# Design review: a minibinder for a Saccharomycetales 2'-phosphotransferase

The binder covers a surface of Saccharomycetales 2'-phosphotransferase built mainly from helices and loops. Lysines and arginines are plentiful there, interspersed with aromatic and aliphatic side chains.

Target sequence: MPPPDKARRDVLISKALSYLLRHGAEKEKLSIDDQGYVKISDVLSHQRLKSLKTTRDDINRIVQENDKKRFTIKDDMICANQGHSLKAVKNDNLTPMTVDELNQLRIYHGTYRTKLPLIKSSGGLSKMNRNHIHFTCEQYSTCSGIRYNANVLIYINASKCIEHGIVFYKSLNNVILTSGDKDGKLSWEFIDRIVGLDGNEINKEQV

Starting design, a helical minibinder of 79 residues: SSANLFAAFDAFLDSPKYREMERVLTEEEFDELFDNYYQIHNRAGNLPVQRGVDLMGDIFEAMKRGEKIDQDEFVRKLQ

Backbone model:
């Protein structure tokens, strides 16, 4: 079997980091603090990263080049920026957002058009088994060249969400997050507009 | 040990189902799939590699249907 190319190897390293930092640190006997930080030397010593021949330079590159900014390095420590299931990790890196801040933003959730009927029939967007539903903010998303695996954008009426008790947070990497209502959902009624990447608006009532 | 977890992940990356995922799931949904896989695998214990591959495929099919991933149900089925 030929060795994986550089791009594939980076995917493998990135996914190993996500596993260890979000989910597996305690089972793998890595020391993780309440902010989610683990020593990079401990990560590099893990057999998975050793088998990939991972170096500190690889870690530095992946953190710097990651379009979604999934990781933060501080000194000799690394953390995942969100997505933790480990109960020892508190979500102290999330900043609650005010209604005034949200009213100045246009936030959306990217998905596929074929998913819209399922989202509607299920009652809205769902956080599923993660801690939050993730949104992109137009005002923070300035980069062309962001890779998309989506063909529709679902824009949220943030004022309506807040009126119904929904709290939004901003992560260190400018992802907008909510845990939704008590069921982990954002109701279909809170969707403001749906736009295809071709610029055409999809009639929410006709979904 | 997490050796089987990662071996299954590596095998899944080479599968036709992974190629379908690249066409169907957003990057966030990719993360969600693998986050569920990791959590279920950890709870189920030492899965054989093929069982881990099948698990990722089953999670993908549930996500395509728009279903909430019930980790307890998946763990029970693996035991």
């Amino acid at each position: 079997m030929p060795p994986p190319d550089k791009a594939r190897r980076d995917v493998l390293i990135s996914k190993a980091l996500s596993y260890l930092l979000r989910h597996g640190a305690e089972k793998e006997k890595l020391s993780i603090d309440d902010q989610g930080y683990v020593k990079i030397s401990d990560v590099l010593s893990h057999q998975r990263l050793k088998s990939l021949k991972t170096t500190r330079d690889d870690i530095n590159r992946i953190v710097q080049e990651n379009d979604k900014k999934r990781f933060t390095i501080k000194d000799d420590m690394i953390c995942a920026n969100q997505g933790h299931s480990l109960k020892a990790v508190k979500n102290d890196n999330l900043t609650p957002m005010t209604v005034d801040e949200l009213n100045q933003l246009r936030i959306y959730h990217g998905t596929y058009r074929t998913k819209l009927p399922l989202i509607k029939s299920s009652g809205g967007l769902s956080k599923m088994n993660r801690n939050h539903i993730h949104f992109t903010c137009e005002q923070y998303s300035t980069c062309s060249g962001i890779r998309y695996n989506a063909n529709v954008l679902i824009y949220i009426n943030a004022s309506k969400c807040i009126e119904h008790g929904i709290v939004f947070y901003k992560s260190l990497n400018n992802v907008i997050l909510t845990s939704g209502d008590k069921d982990g959902k954002l109701s279909w009624e809170f969707i403001d507009r749906i736009v295809g990447l071709d610029g055409n608006e999809i009639n929410k009532e006709q979904v | 040990s997490s050796a089987n977890l990662f071996a299954a992940f590596d095998a899944f990356l080479d599968s036709p189902k992974y190629r379908e995922m690249e066409r169907v799931l957003t990057e966030e949904e990719f993360d969600e799939l693998f986050d569920n896989y990791y959590q279920i695998h950890n709870r189920a214990g030492n899965l054989p590699v093929q069982r881990g591959v099948d698990l990722m495929g089953d999670i993908f099919e549930a996500m395509k249907r728009g279903e909430k991933i019930d980790q307890d149900e998946f763990v029970r089925k693996l035991q």

Every structure and binding outcome described here is computed, not measured. Each variant is compared with the reference, the best design up to that point, and its edits carry forward only if it becomes the new reference.

## Helix 1 and the C-terminal edge

D10N removes the charge from binder Asp10, which forms a salt bridge with target Arg48. Its predicted effect on binding is strongly unfavorable. The binder can no longer be placed reliably on the target. Asparagine is nearly the same size as aspartate, so the lost charge is the likely cause.

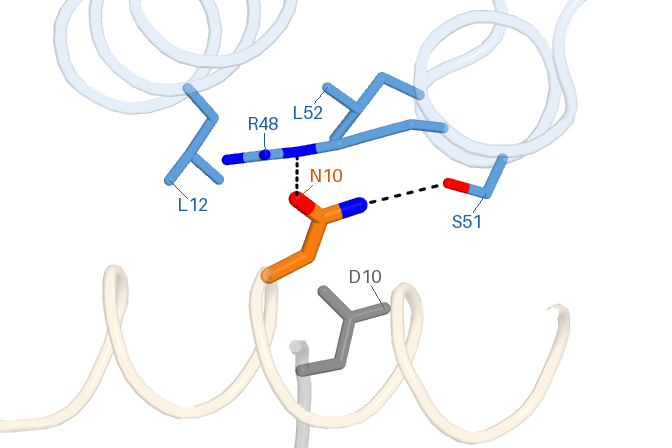
D10N near target Leu12 and Arg48, with the old side chain gray, the new one orange and target residues blue. Dashes in these pictures mark polar contacts in a single prediction; a bond that most other predictions lack is treated as absent in the text.

R65L and Q71L replace binder Arg65, which grazes target Leu118, and binder Gln71, which rests against target Asn129. If both are introduced, the computed verdict is essentially no change. Leu65 has no steady partner, while Leu71 still meets Asn129, suggesting that this contact does not need a polar side chain.

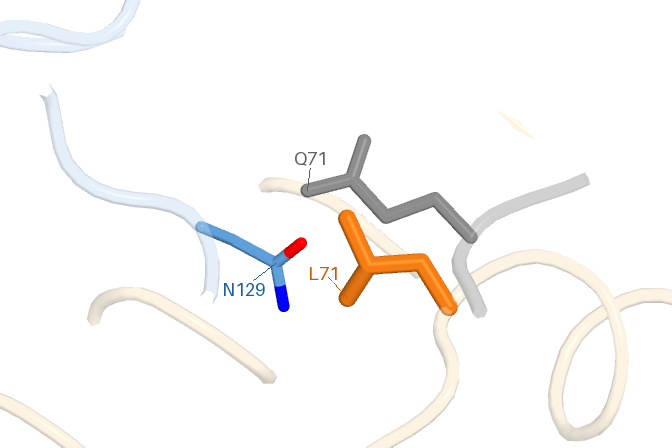
Q71L beside target Asn129.

D10W puts a bulky aromatic ring in place of the binder aspartate paired with target Arg48. Should it be made, recognition of the target is expected to deteriorate sharply. No dependable binding arrangement emerges. Tryptophan may also crowd the site, but the missing negative charge would explain both edits at this position.

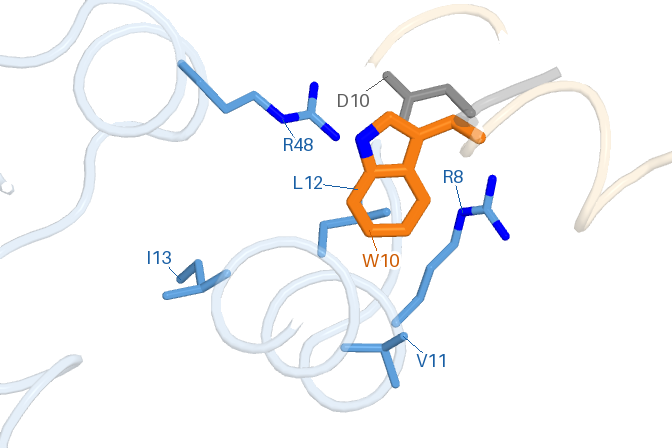
D10W laid onto the reference pose, with target Arg8, Leu12 and Arg48.

## The acidic face of helix 3 and neighboring helix 1

E28Q and D35Q neutralize binder Glu28, which hydrogen-bonds to target His134, and binder Asp35, which pairs with target Arg22 and Arg130 and hydrogen-bonds to His23. The predicted effect on binding is severely unfavorable, leaving the binder's position uncertain. Weaker attraction to a basic surface is a plausible reason, though this variant cannot separate the edits.

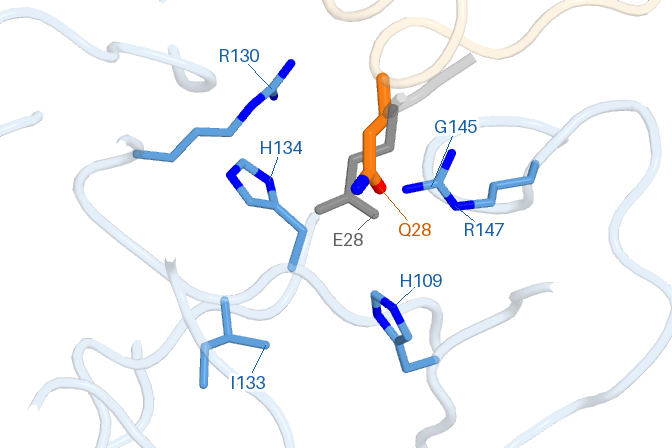
E28Q among target His109, Arg130 and His134.

L13M and E28G change binder Leu13, which only brushes target Leu12, and remove the Glu28 side chain that engages target His134. With both introduced, the modelled verdict is improvement, and this variant becomes the reference. Met13 lies against target Arg8, Val11 and Leu12, while Gly28 just reaches target Lys68. Binder Glu32 also gains a salt bridge with target Lys115.

Flexible methionine may fit the target helix better, but neither edit can take sole credit. Since Glu28 is dispensable here, suspicion for the preceding loss shifts toward D35Q.

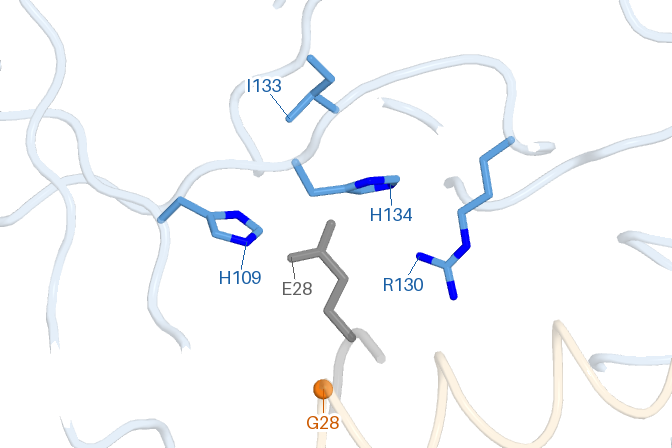
E28G with target Arg130, Ile133 and His134.

L5E and E27R alter binder Leu5, which leans on target Tyr19, and binder Glu27, which touches target Lys68 and pairs with Arg70. Should both be made, predicted recognition falls steeply, and no credible complex remains. A charge at a hydrophobic contact and an arginine facing basic residues could each be responsible.

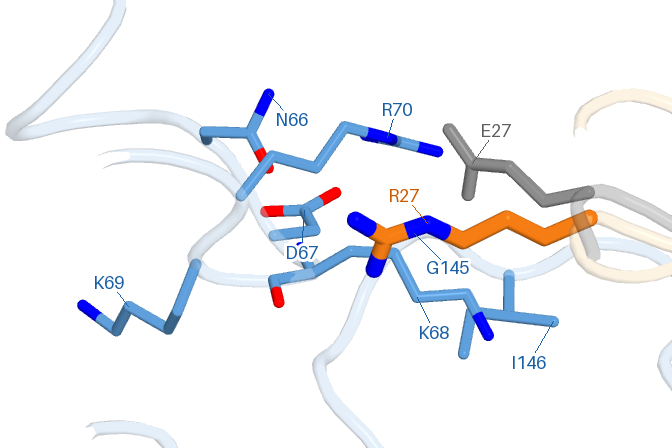
E27R laid onto the reference pose, near target Lys68, Lys69 and Arg70.

## The far end of helix 3 and the binder loops

N42Y enlarges binder Asn42, which hydrogen-bonds to target Tyr19 and sits against both Tyr19 and Lys27. The computed effect on binding is unfavorable. Tyr42 still touches Lys27 and makes a backbone hydrogen bond to it, but loses Tyr19. The compact amide probably suits that tyrosine better than a large ring does.

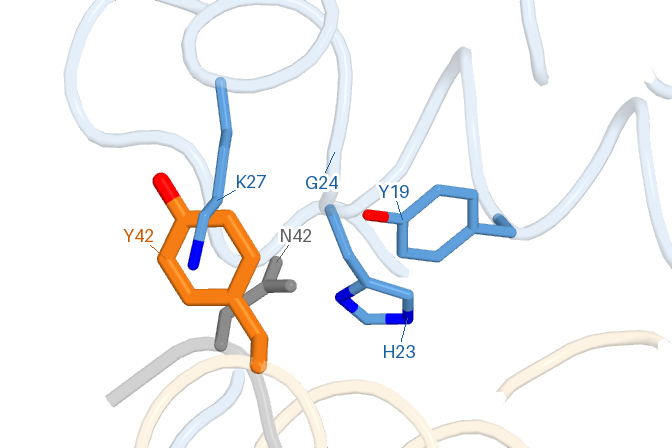
N42Y beside target Tyr19, His23 and Lys27.

L25M and I69V affect binder loop residues Leu25, which has no steady target contact, and Ile69, which skims target Met128. If both are introduced, the predicted verdict is impairment. Neither new residue holds a contact, and binder Glu32 loses its salt bridge with target Lys115. Contacts at the edited positions do not explain the result.

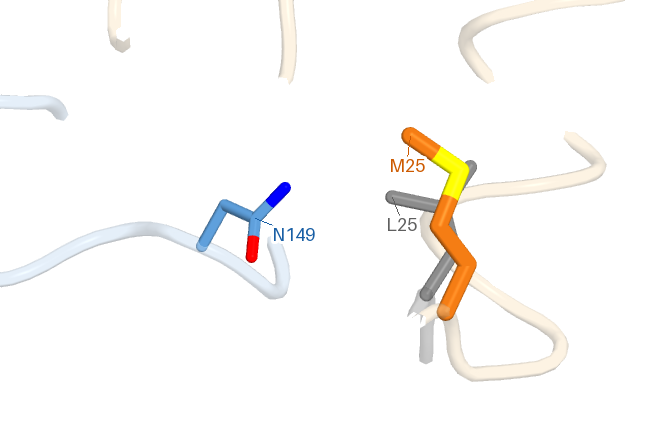
L25M near target Asn149, with the old binder laid onto the new pose.

## The phenylalanines of helix 1 and outlying positions

F9Q makes a polar residue of binder Phe9, which lies against target Leu12 and Lys15. Should it be made, recognition is predicted to improve, and the variant becomes the reference. Gln9 keeps only the Lys15 contact. Binder Met13 exchanges target Val11 for Lys15, while binder Asp31 loses its salt bridge to that lysine. A slimmer, polar neighbor may suit Lys15 and leave room for the methionine, although these mixed changes do not settle the reason.

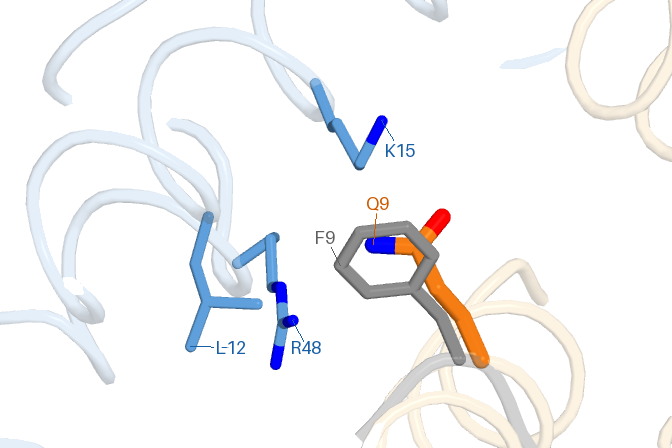
F9Q with target Leu12, Lys15 and Arg48.

F6L and E27W replace binder Phe6, nestled among target Ala16, Tyr19 and Arg48, and binder Glu27, which touches target Lys68 and pairs with Arg70. The modelled effect on binding is strongly unfavorable, with no trustworthy placement of the binder. Losing the ring, the salt bridge or both could account for this. Both variants that replace Glu27 fare badly, but each carries another edit.

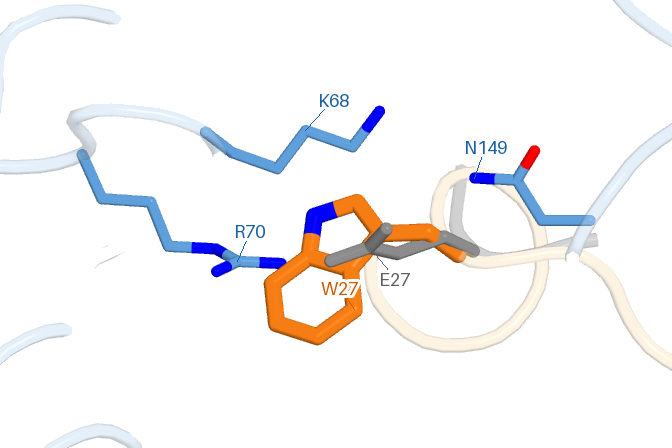
E27W laid onto the reference pose, with target Lys68, Arg70 and Asn149.

I69V alone shortens binder Ile69, which has no lasting target contact in this reference. If it is introduced, the expected verdict for binding is no appreciable change. Val69 also lacks a partner. This points toward L25M in the earlier pair, although the reference has changed since then.

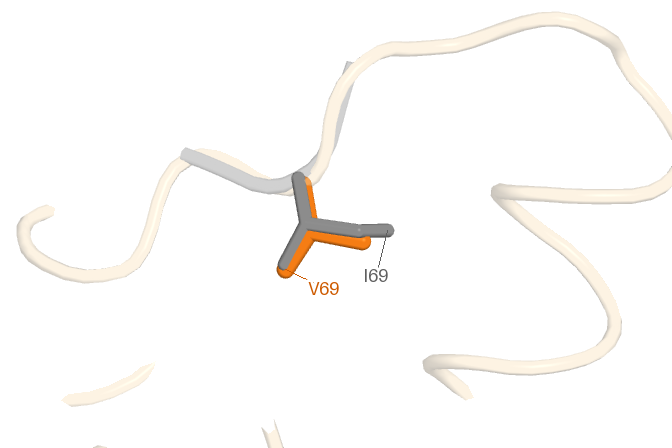
I69V with the old binder laid onto the new pose and no target residue close enough to draw.

F6M substitutes a flexible chain for the binder ring that meets target Ala16, Tyr19 and Arg48. Should it be made, predicted recognition deteriorates. Met6 retains Tyr19 and Arg48 but loses Ala16, and a new hydrogen bond from binder Ser1 to target Glu28 does not make up the difference. The broad, rigid ring likely fills this patch more completely.

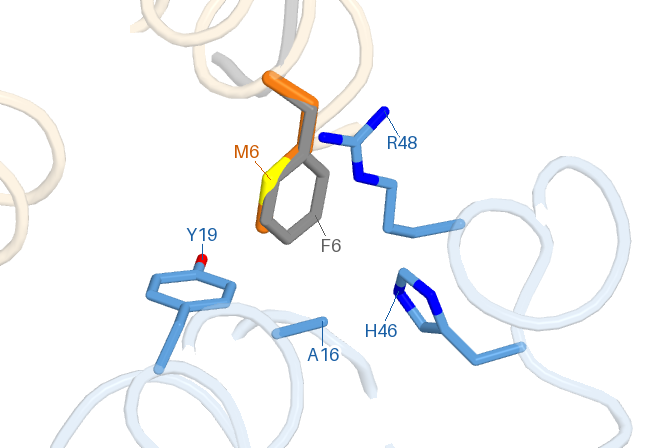
F6M among target Ala16, Tyr19, His46 and Arg48.

## The margins of helix 3

L25F places an aromatic ring at binder Leu25, a loop residue without a regular target partner. Its computed effect on binding is about null. Phe25 makes no steady contact either. Because a larger residue is tolerated, bulk alone is unlikely to explain any cost of methionine here.

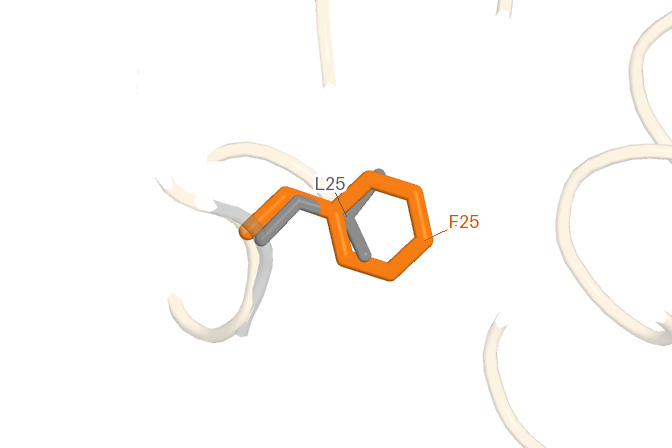
L25F with the old binder laid onto the new pose and no target residue within drawing range.

N36S trims binder Asn36, which hydrogen-bonds to target Asn129 in the starting design but has no persistent contact in the reference. If it is introduced, the predicted verdict is much the same binding. Ser36 is likewise unengaged, suggesting that the interface does not rely on this amide.

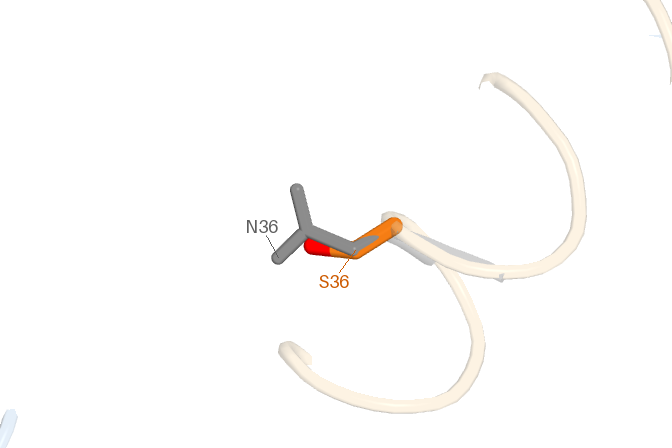
N36S with the old binder laid onto the new pose and no target residue near enough to show.

G28D and F30Q change binder Gly28, in glancing contact with target Asn149, and binder Phe30, which has no steady target contact. Should both be made, recognition is expected to improve, and the variant becomes the reference. Asp28 forms a salt bridge with target Lys68, while Gln30 finds no partner. The added charge pair is a plausible explanation, but an indirect contribution from F30Q cannot be excluded.

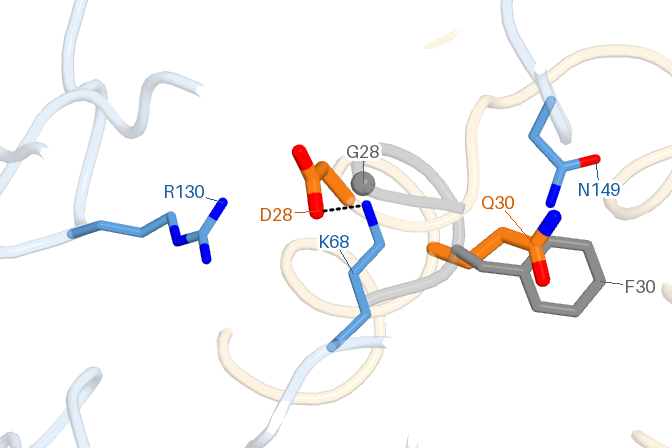
G28D and F30Q with target Lys68, Arg130 and Asn149.

## The whole interface

The best design carries F9Q, L13M, E28D (by way of glycine) and F30Q. Its predicted binding is far better than that of the start, and its interface is modelled with confidence.

Final sequence: SSANLFAAQDAFMDSPKYREMERVLTEDEQDELFDNYYQIHNRAGNLPVQRGVDLMGDIFEAMKRGEKIDQDEFVRKLQ

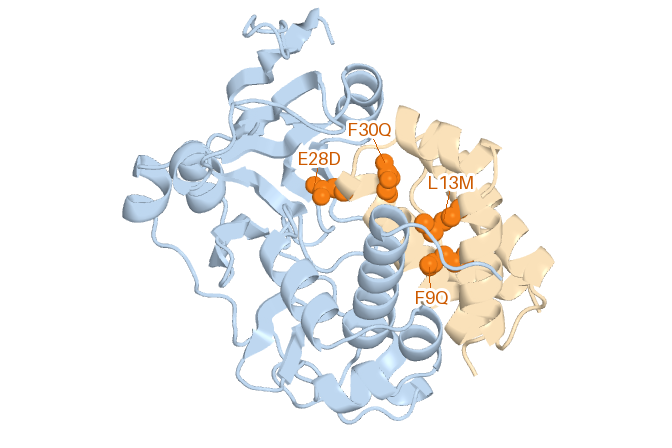
The final complex, with the target pale blue, the binder pale orange and side chains that differ from the start as orange spheres.

The predictions favor acidic side chains facing this target's basic residues. Binder Asp10 pairs with target Arg48, and likewise Asp14 with Arg8, Glu27 and Asp31 with Arg70, Asp28 with Lys68, Glu29 with Lys115, and Asp35 with Arg22. The evidence is cleanest for Asp10. Support for Glu27, Asp28 and Asp35 comes from paired edits, and for the others from contacts alone.

Around target Tyr19, the predictions favor phenylalanine at binder position 6, a compact hydrogen-bonding asparagine at 42 and, less certainly, leucine at 5. Near target Leu12 and Lys15, they prefer glutamine to phenylalanine at position 9, alongside methionine at 13. Binder positions 36, 65, 69 and 71 appear more tolerant. The edits to avoid are those that neutralize or reverse the acids facing target arginines, replace the ring at position 6 with an aliphatic chain, or put a bulky ring at position 42.